# Shaping a nanobody against an Actinomyces UPF0102 protein

The target is the UPF0102 protein ACGLYG10_2655 from Actinomyces.

Target sequence: MQPAPTTTPTDPRRLIGQRGEAIAAHYLSDSGWRILDRNWRPGPCLRGEVDIVALQPHPDGLGTLVIVEVKTRTSAVAGPPAEAVDARKLARLRTLAVAWAATHPVPHAGLRLDVVSVQLRAGRPALLRHHRGVGD

Starting nanobody, numbered sequentially along the chain: QVQLQESGGGLVQAGGSLRLSCAASGNISSIGTSGWYRQAPGKEREFVAAITRGGLTAYADSVKGRFTISRDNAKNTVYLQMNSLKPEDTAVYYCASGGPRYWGQGTQVTVSS

Every structure and outcome here comes from prediction rather than measurement.

## CDR1 and CDR2 against the target helix

The first variant changes binder Ala58 to Ser in CDR2, where the alanine rests against Thr95 and Val98 on a target helix. The computed result is weaker binding, so the starting design remains the parent sequence. The variant has no reliable pose to inspect, but a hydroxyl probably pays to shed its water in a spot that suits a plain methyl group.

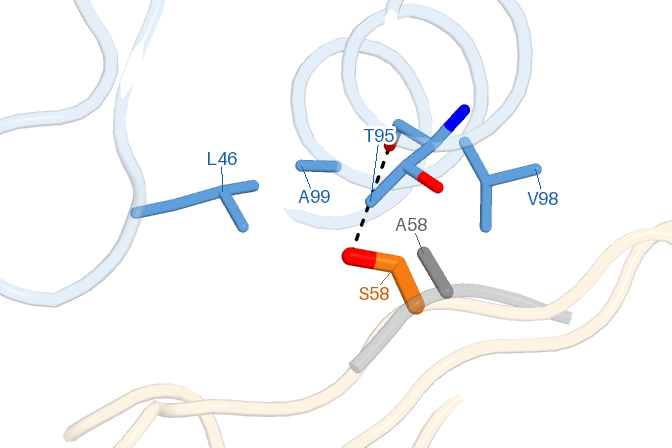
Binder Ala58 to Ser, with the old side chain in gray, the new one in orange, and target Leu46, Thr95, Val98 and Ala99 in blue. The close-ups each come from a single predicted structure, whose polar contacts are dashed; only those that persist from model to model count as bonds in the text.

Next, binder Thr33 to Glu alters a CDR1 residue lying against target Ala101 and Ala102. In this model, the edit appears to leave the nanobody worse at binding, and it is dropped. The pose is uncertain, though these alanines would offer a carboxylate little compensation for being buried.

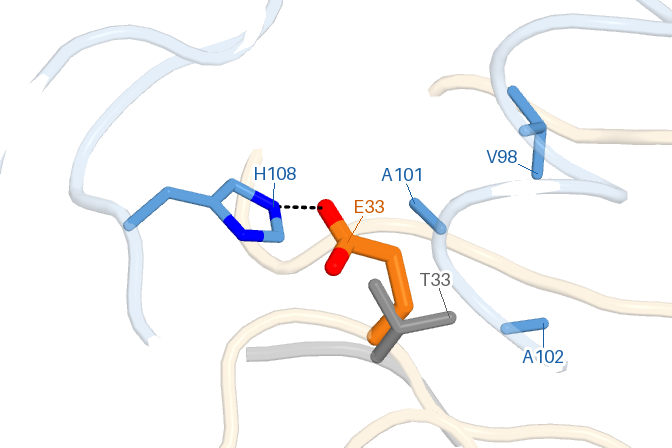
Binder Thr33 to Glu, near target Val98, Ala101, Ala102 and His108.

Binder Thr33 to Lys puts the opposite charge against the same alanines. Predicted affinity stands below that of the parent sequence, so threonine stays. Again no dependable pose emerges. Since both charges lose, the likely trouble is a long, charged side chain on a close, nonpolar surface.

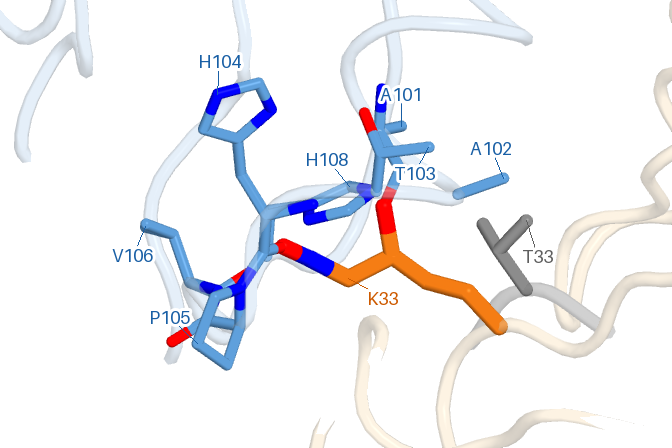
Binder Thr33 to Lys, with target Ala101 through Val106 and His108.

Back in CDR2, binder Ala58 to Lys replaces the methyl that meets target Thr95 and Val98. Binding is computed to be weaker, and the edit is discarded. The model cannot place this variant with confidence. Taken with the serine result, the loss suggests that this position prefers something small and nonpolar.

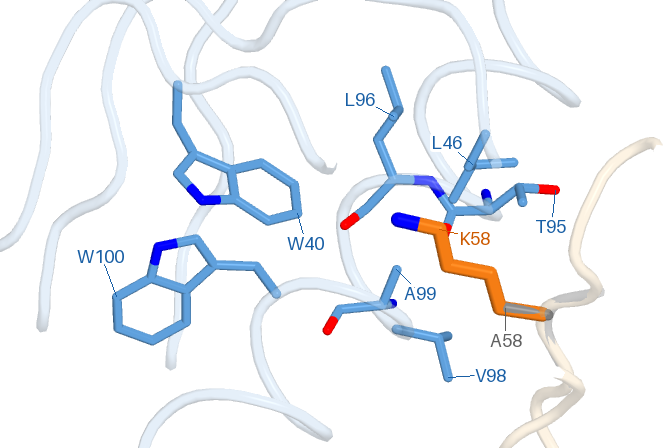
Binder Ala58 to Lys, overlaid on the parent pose, with target residues including Leu46, Thr95, Val98 and Ala99.

The next variant pairs binder Leu56 to Met with Tyr59 to Phe, both in CDR2. The leucine only grazes target Arg94, Val98 and Leu111, and the tyrosine just reaches target Leu46 and Thr95. The pair appears to make a better binder in the model, and both edits enter the parent sequence.

Met56 now settles against the residues that leucine grazed, while Phe59 stays as peripheral as the tyrosine was. Elsewhere, binder Pro100 gains contact with target His104. Methionine's flexible, unbranched chain plausibly fits better between the helix and the strand bearing Leu111, but neither edit is tested alone, so the credit cannot be assigned.

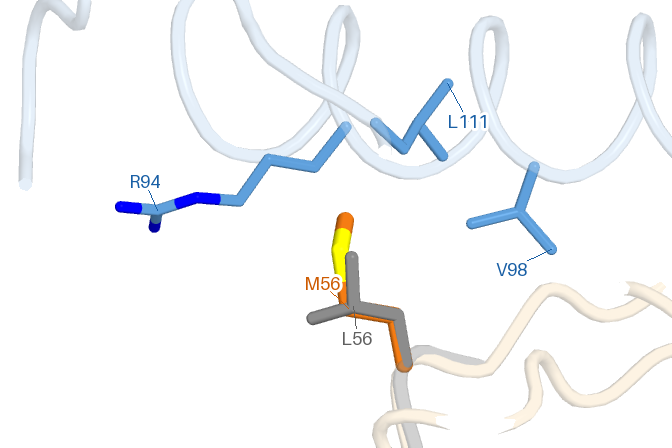
Binder Leu56 to Met, with target Arg94, Val98 and Leu111.

## CDR3 and CDR2 around the end of the helix

Binder Pro100 to Ile changes a CDR3 residue that lies across target Ala102, Thr103 and His104, where the helix gives way to a loop. Predicted affinity stands far above that of the parent sequence, and the edit is carried forward.

Ile100 packs only against target Thr103, so the contacts do not explain the gain. Removing the proline ring may let CDR3 relax into a more suitable shape while keeping a hydrophobic side chain beside the threonine.

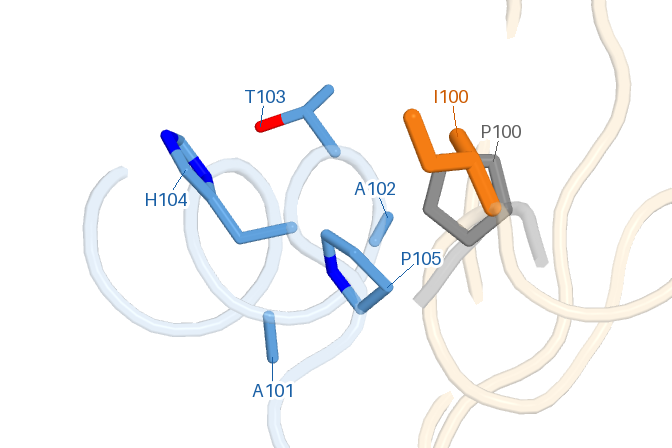
Binder Pro100 to Ile, with target Ala101 through Pro105.

Binder Ala50 to Leu then comes together with Ile100 to Leu. Ala50, in CDR2, brushes target Val98 and Ala102, and Ile100 sits on target Thr103. The calculation gives much weaker binding, and neither edit is kept. There is no trustworthy pose. Leucine at 50 may crowd the helix, although the altered branching at 100 could also matter.

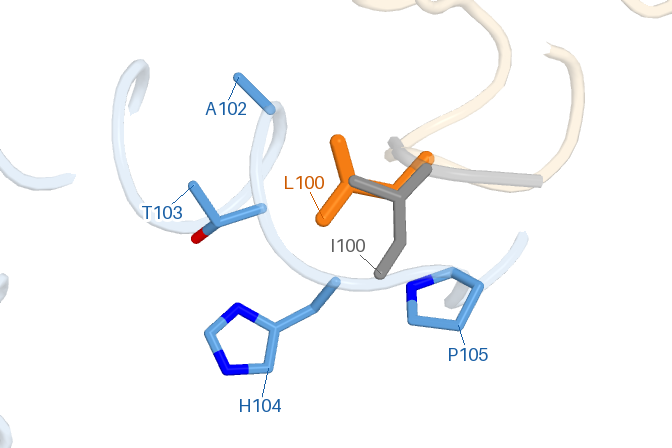
Binder Ile100 to Leu, overlaid on the parent pose, with target Ala102 through Pro105.

Binder Gly99 to Arg adds a side chain where CDR3 now only skims target Ala101, Ala102 and His104. In this model the nanobody appears far worse at binding, and the parent sequence is unchanged. No convincing complex is predicted. Arginine may simply be too large this close to the target backbone.

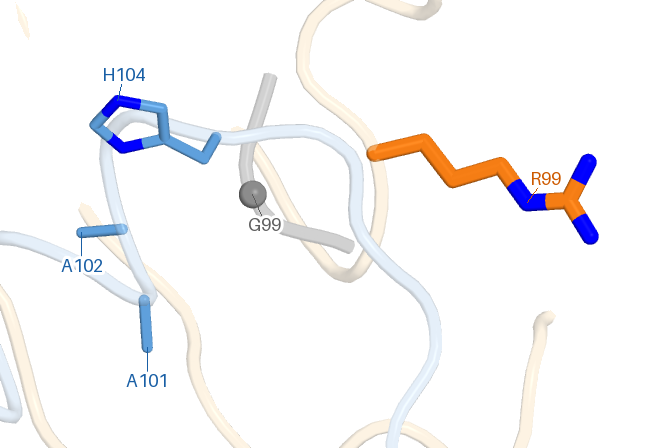
Binder Gly99 to Arg, overlaid on the parent pose, with target Ala101, Ala102 and His104.

Binder Gly99 to Ser replaces the same glycine, with the same glancing contacts. Expected affinity rises above that of the parent sequence, and serine is adopted.

Ser99 hydrogen bonds to the backbone of target Ala101 and His104 and fits against Ala102 and Pro105. Binder Arg101 also comes to rest on that proline. Helix ends often expose unpaired backbone groups, and a small polar residue can probably satisfy them where arginine has no room.

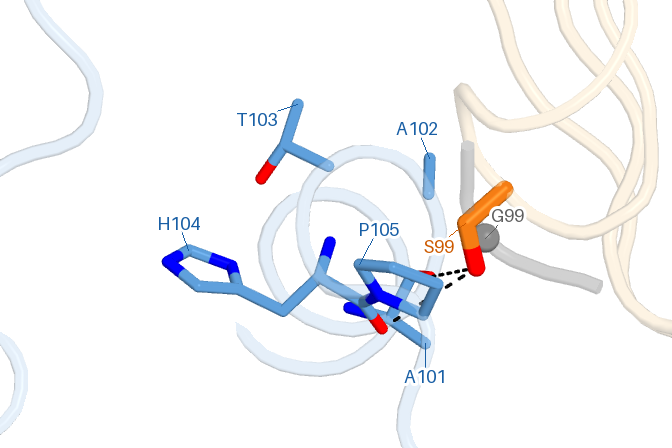
Binder Gly99 to Ser, with target Ala101 through Pro105.

## The helix face and its flanking loops

Binder Thr57 to Phe is combined with Arg101 to Met. Thr57, in CDR2, lightly touches target Val98, while Arg101, in CDR3, leans on target Pro105. Computed binding is much weaker, and both edits are dropped.

Phe57 makes only marginal contact with target Thr95 and Val98, and Met101 moves to target Pro107. Binder Thr33 gains a hydrogen bond to target His108, and binder Ile100 reaches target Pro105. Binder Phe47 trades target Cys45 for Ala102, binder Asp61 loses its hydrogen bond to the target Arg47 backbone, and binder Ser99 loses its packing against target Ala102. This looks like an unfavorable shift of the whole nanobody, which either edit might cause.

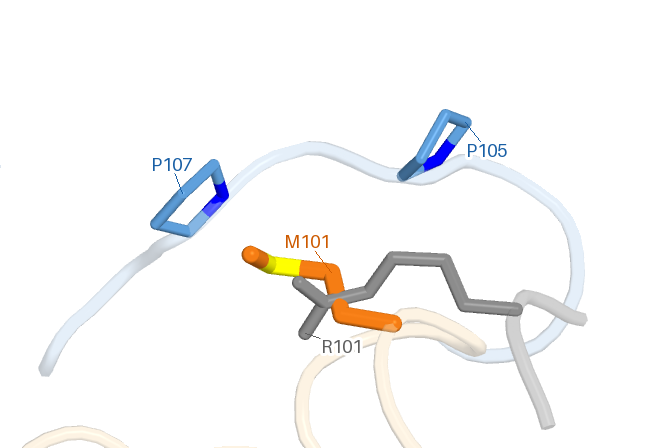
Binder Arg101 to Met, with target Pro105 and Pro107.

Another variant joins binder Ala50 to Ile with Phe59 to His. Both old residues make faint contacts, Ala50 with target Val98 and Ala102, and Phe59 with target Leu46 and Thr95. The modelled nanobody appears much worse at binding, so the parent sequence stays. Its placement is unresolved. Bulk at 50 is again a suspect, but the more polar residue at 59 cannot be excluded.

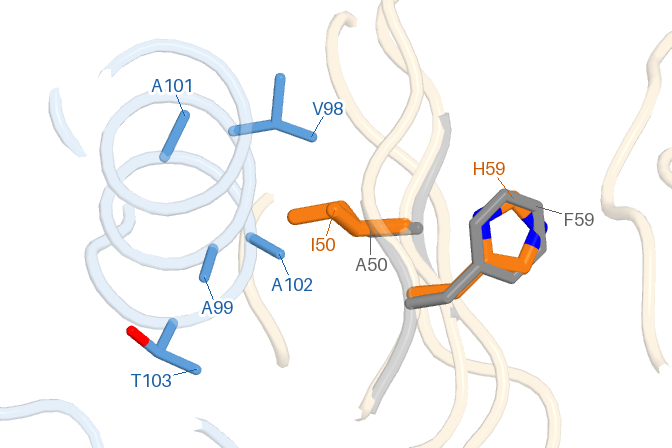
Binder Ala50 to Ile and Phe59 to His, overlaid on the parent pose, with target Val98, Ala99 and Ala101 through Thr103.

Binder Thr52 to Ser removes a methyl group from a CDR2 residue that presses on target Val98. Predicted affinity falls far below that of the parent sequence, and threonine is retained.

Ser52 contacts target Leu111 instead. In the framework, binder Phe47 leaves target Cys45, and binder Asp61 loses both its packing with target Leu46 and its hydrogen bond to the target Arg47 backbone. Nonpolar contact with Val98 seems to help seat the nanobody, with consequences well beyond position 52.

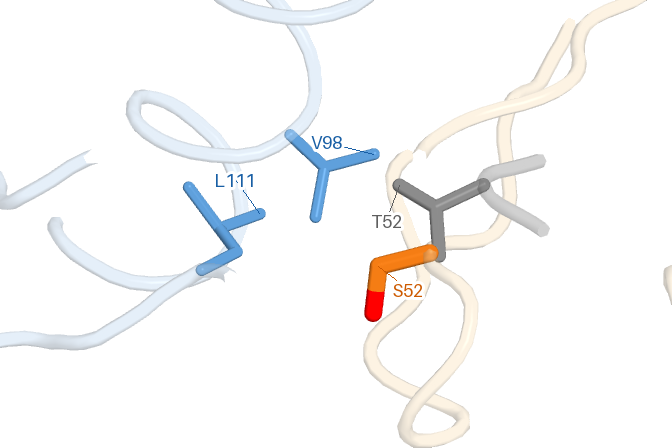
Binder Thr52 to Ser, with target Val98 and Leu111.

In CDR3, binder Gly98 to Tyr replaces a residue that scarcely meets target Pro105. The computation returns much weaker binding, and the edit is set aside. Without a credible pose the cause is uncertain: the ring may not fit, or the loop may need backbone angles that favor glycine.

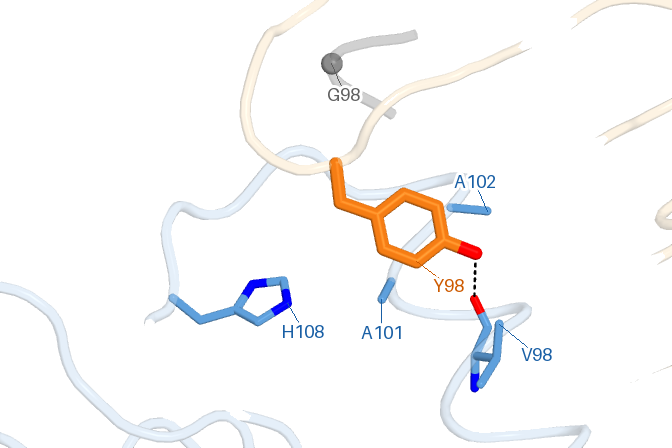
Binder Gly98 to Tyr, with target Val98, Ala101, Ala102 and His108.

Binder Thr52 to Tyr and Arg101 to Glu change the residues resting on target Val98 and Pro105, respectively. In this model the pair appears to leave binding about the same, and the parent sequence is kept.

Tyr52 holds on to target Val98, extends to Ala101, His108 and Leu111, and hydrogen bonds to His108. Glu101 still lies on target Pro105. Binder Arg53 gains packing with target His108 and a hydrogen bond to its backbone. Binder Glu46 takes over from Phe47 against target Cys45, while binder Met56 loses target Arg94. Gains and losses may cancel, or one edit may mask the other.

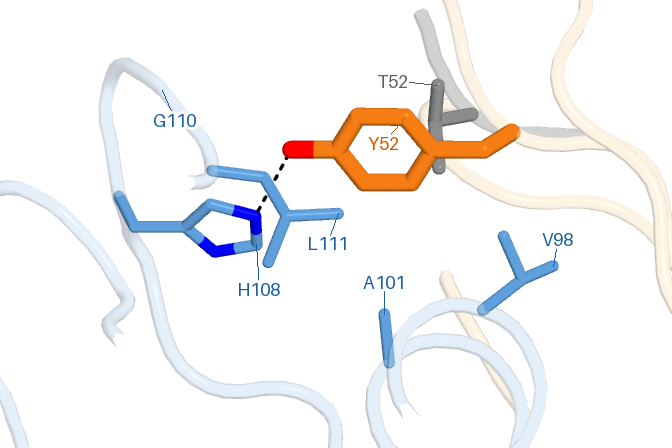
Binder Thr52 to Tyr, with target Val98, Ala101, His108, Gly110 and Leu111.

Binder Ala50 to Met, on its own, lengthens the side chain that just reaches target Val98 and Ala102. Expected affinity stands far below that of the parent sequence, and alanine stays. No reliable pose is found. This isolates position 50 and agrees with the leucine and isoleucine variants there: alanine's light contact probably marks a tight space with little room to fill.

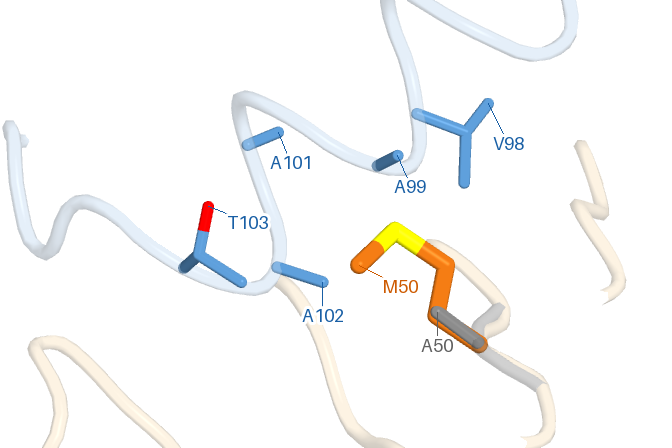
Binder Ala50 to Met, overlaid on the parent pose, with target Val98, Ala99 and Ala101 through Thr103.

Binder Thr33 to Ser is paired with Phe59 to Val. Thr33 sits against target Ala101 and Ala102, and Phe59 brushes target Leu46 and Thr95. Binding is computed to be much weaker, and neither edit is retained. The pose is too uncertain to read. Losing threonine's methyl would fit the earlier hints that position 33 needs compact nonpolar contact, but losing the ring at 59 may contribute.

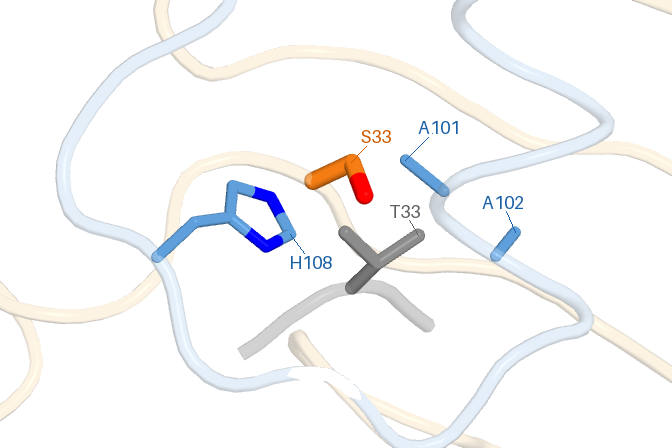
Binder Thr33 to Ser, with target Ala101, Ala102 and His108.

## The interface as a whole

The best design carries Leu56 to Met, Tyr59 to Phe, Gly99 to Ser and Pro100 to Ile. It is predicted to bind far better than the starting nanobody, and its interface is modelled with confidence.

Final sequence: QVQLQESGGGLVQAGGSLRLSCAASGNISSIGTSGWYRQAPGKEREFVAAITRGGMTAFADSVKGRFTISRDNAKNTVYLQMNSLKPEDTAVYYCASGSIRYWGQGTQVTVSS

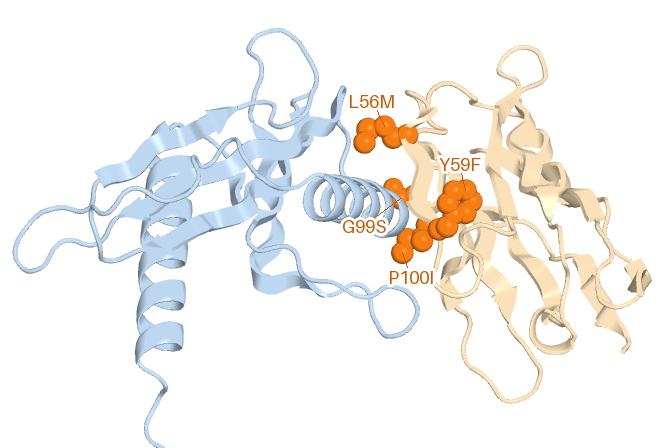
The final complex, with the target in pale blue, the binder in pale orange, and side chains that differ from the start as orange spheres.

The predictions favor a close, largely nonpolar fit along the target helix from Arg94 to Thr103. On the binder, that means alanine at 50 and 58, threonine at 33, and a residue at 52 that keeps contact with target Val98. Threonine serves there, and tyrosine is tolerated alongside Glu101. Binder Met56, favored together with Phe59, extends this surface to target Leu111.

At the helix end, they favor glycine at binder position 98, a small hydrogen-bonding serine at 99 and isoleucine at 100, with Arg101 resting on target Pro105. The framework contacts are never edited, so their importance is inferred. Binder Tyr37 hydrogen bonds to the target Ala102 backbone, and binder Phe47 and Ala60 cover target Cys45. Binder Asp61 engages the target loop from Cys45 to Arg47 and forms salt bridges with target Arg47 and Arg92.

The predictions argue against charge at binder position 33, polarity at 58, large side chains at 50, 98 or 99, and trimming 52 to serine.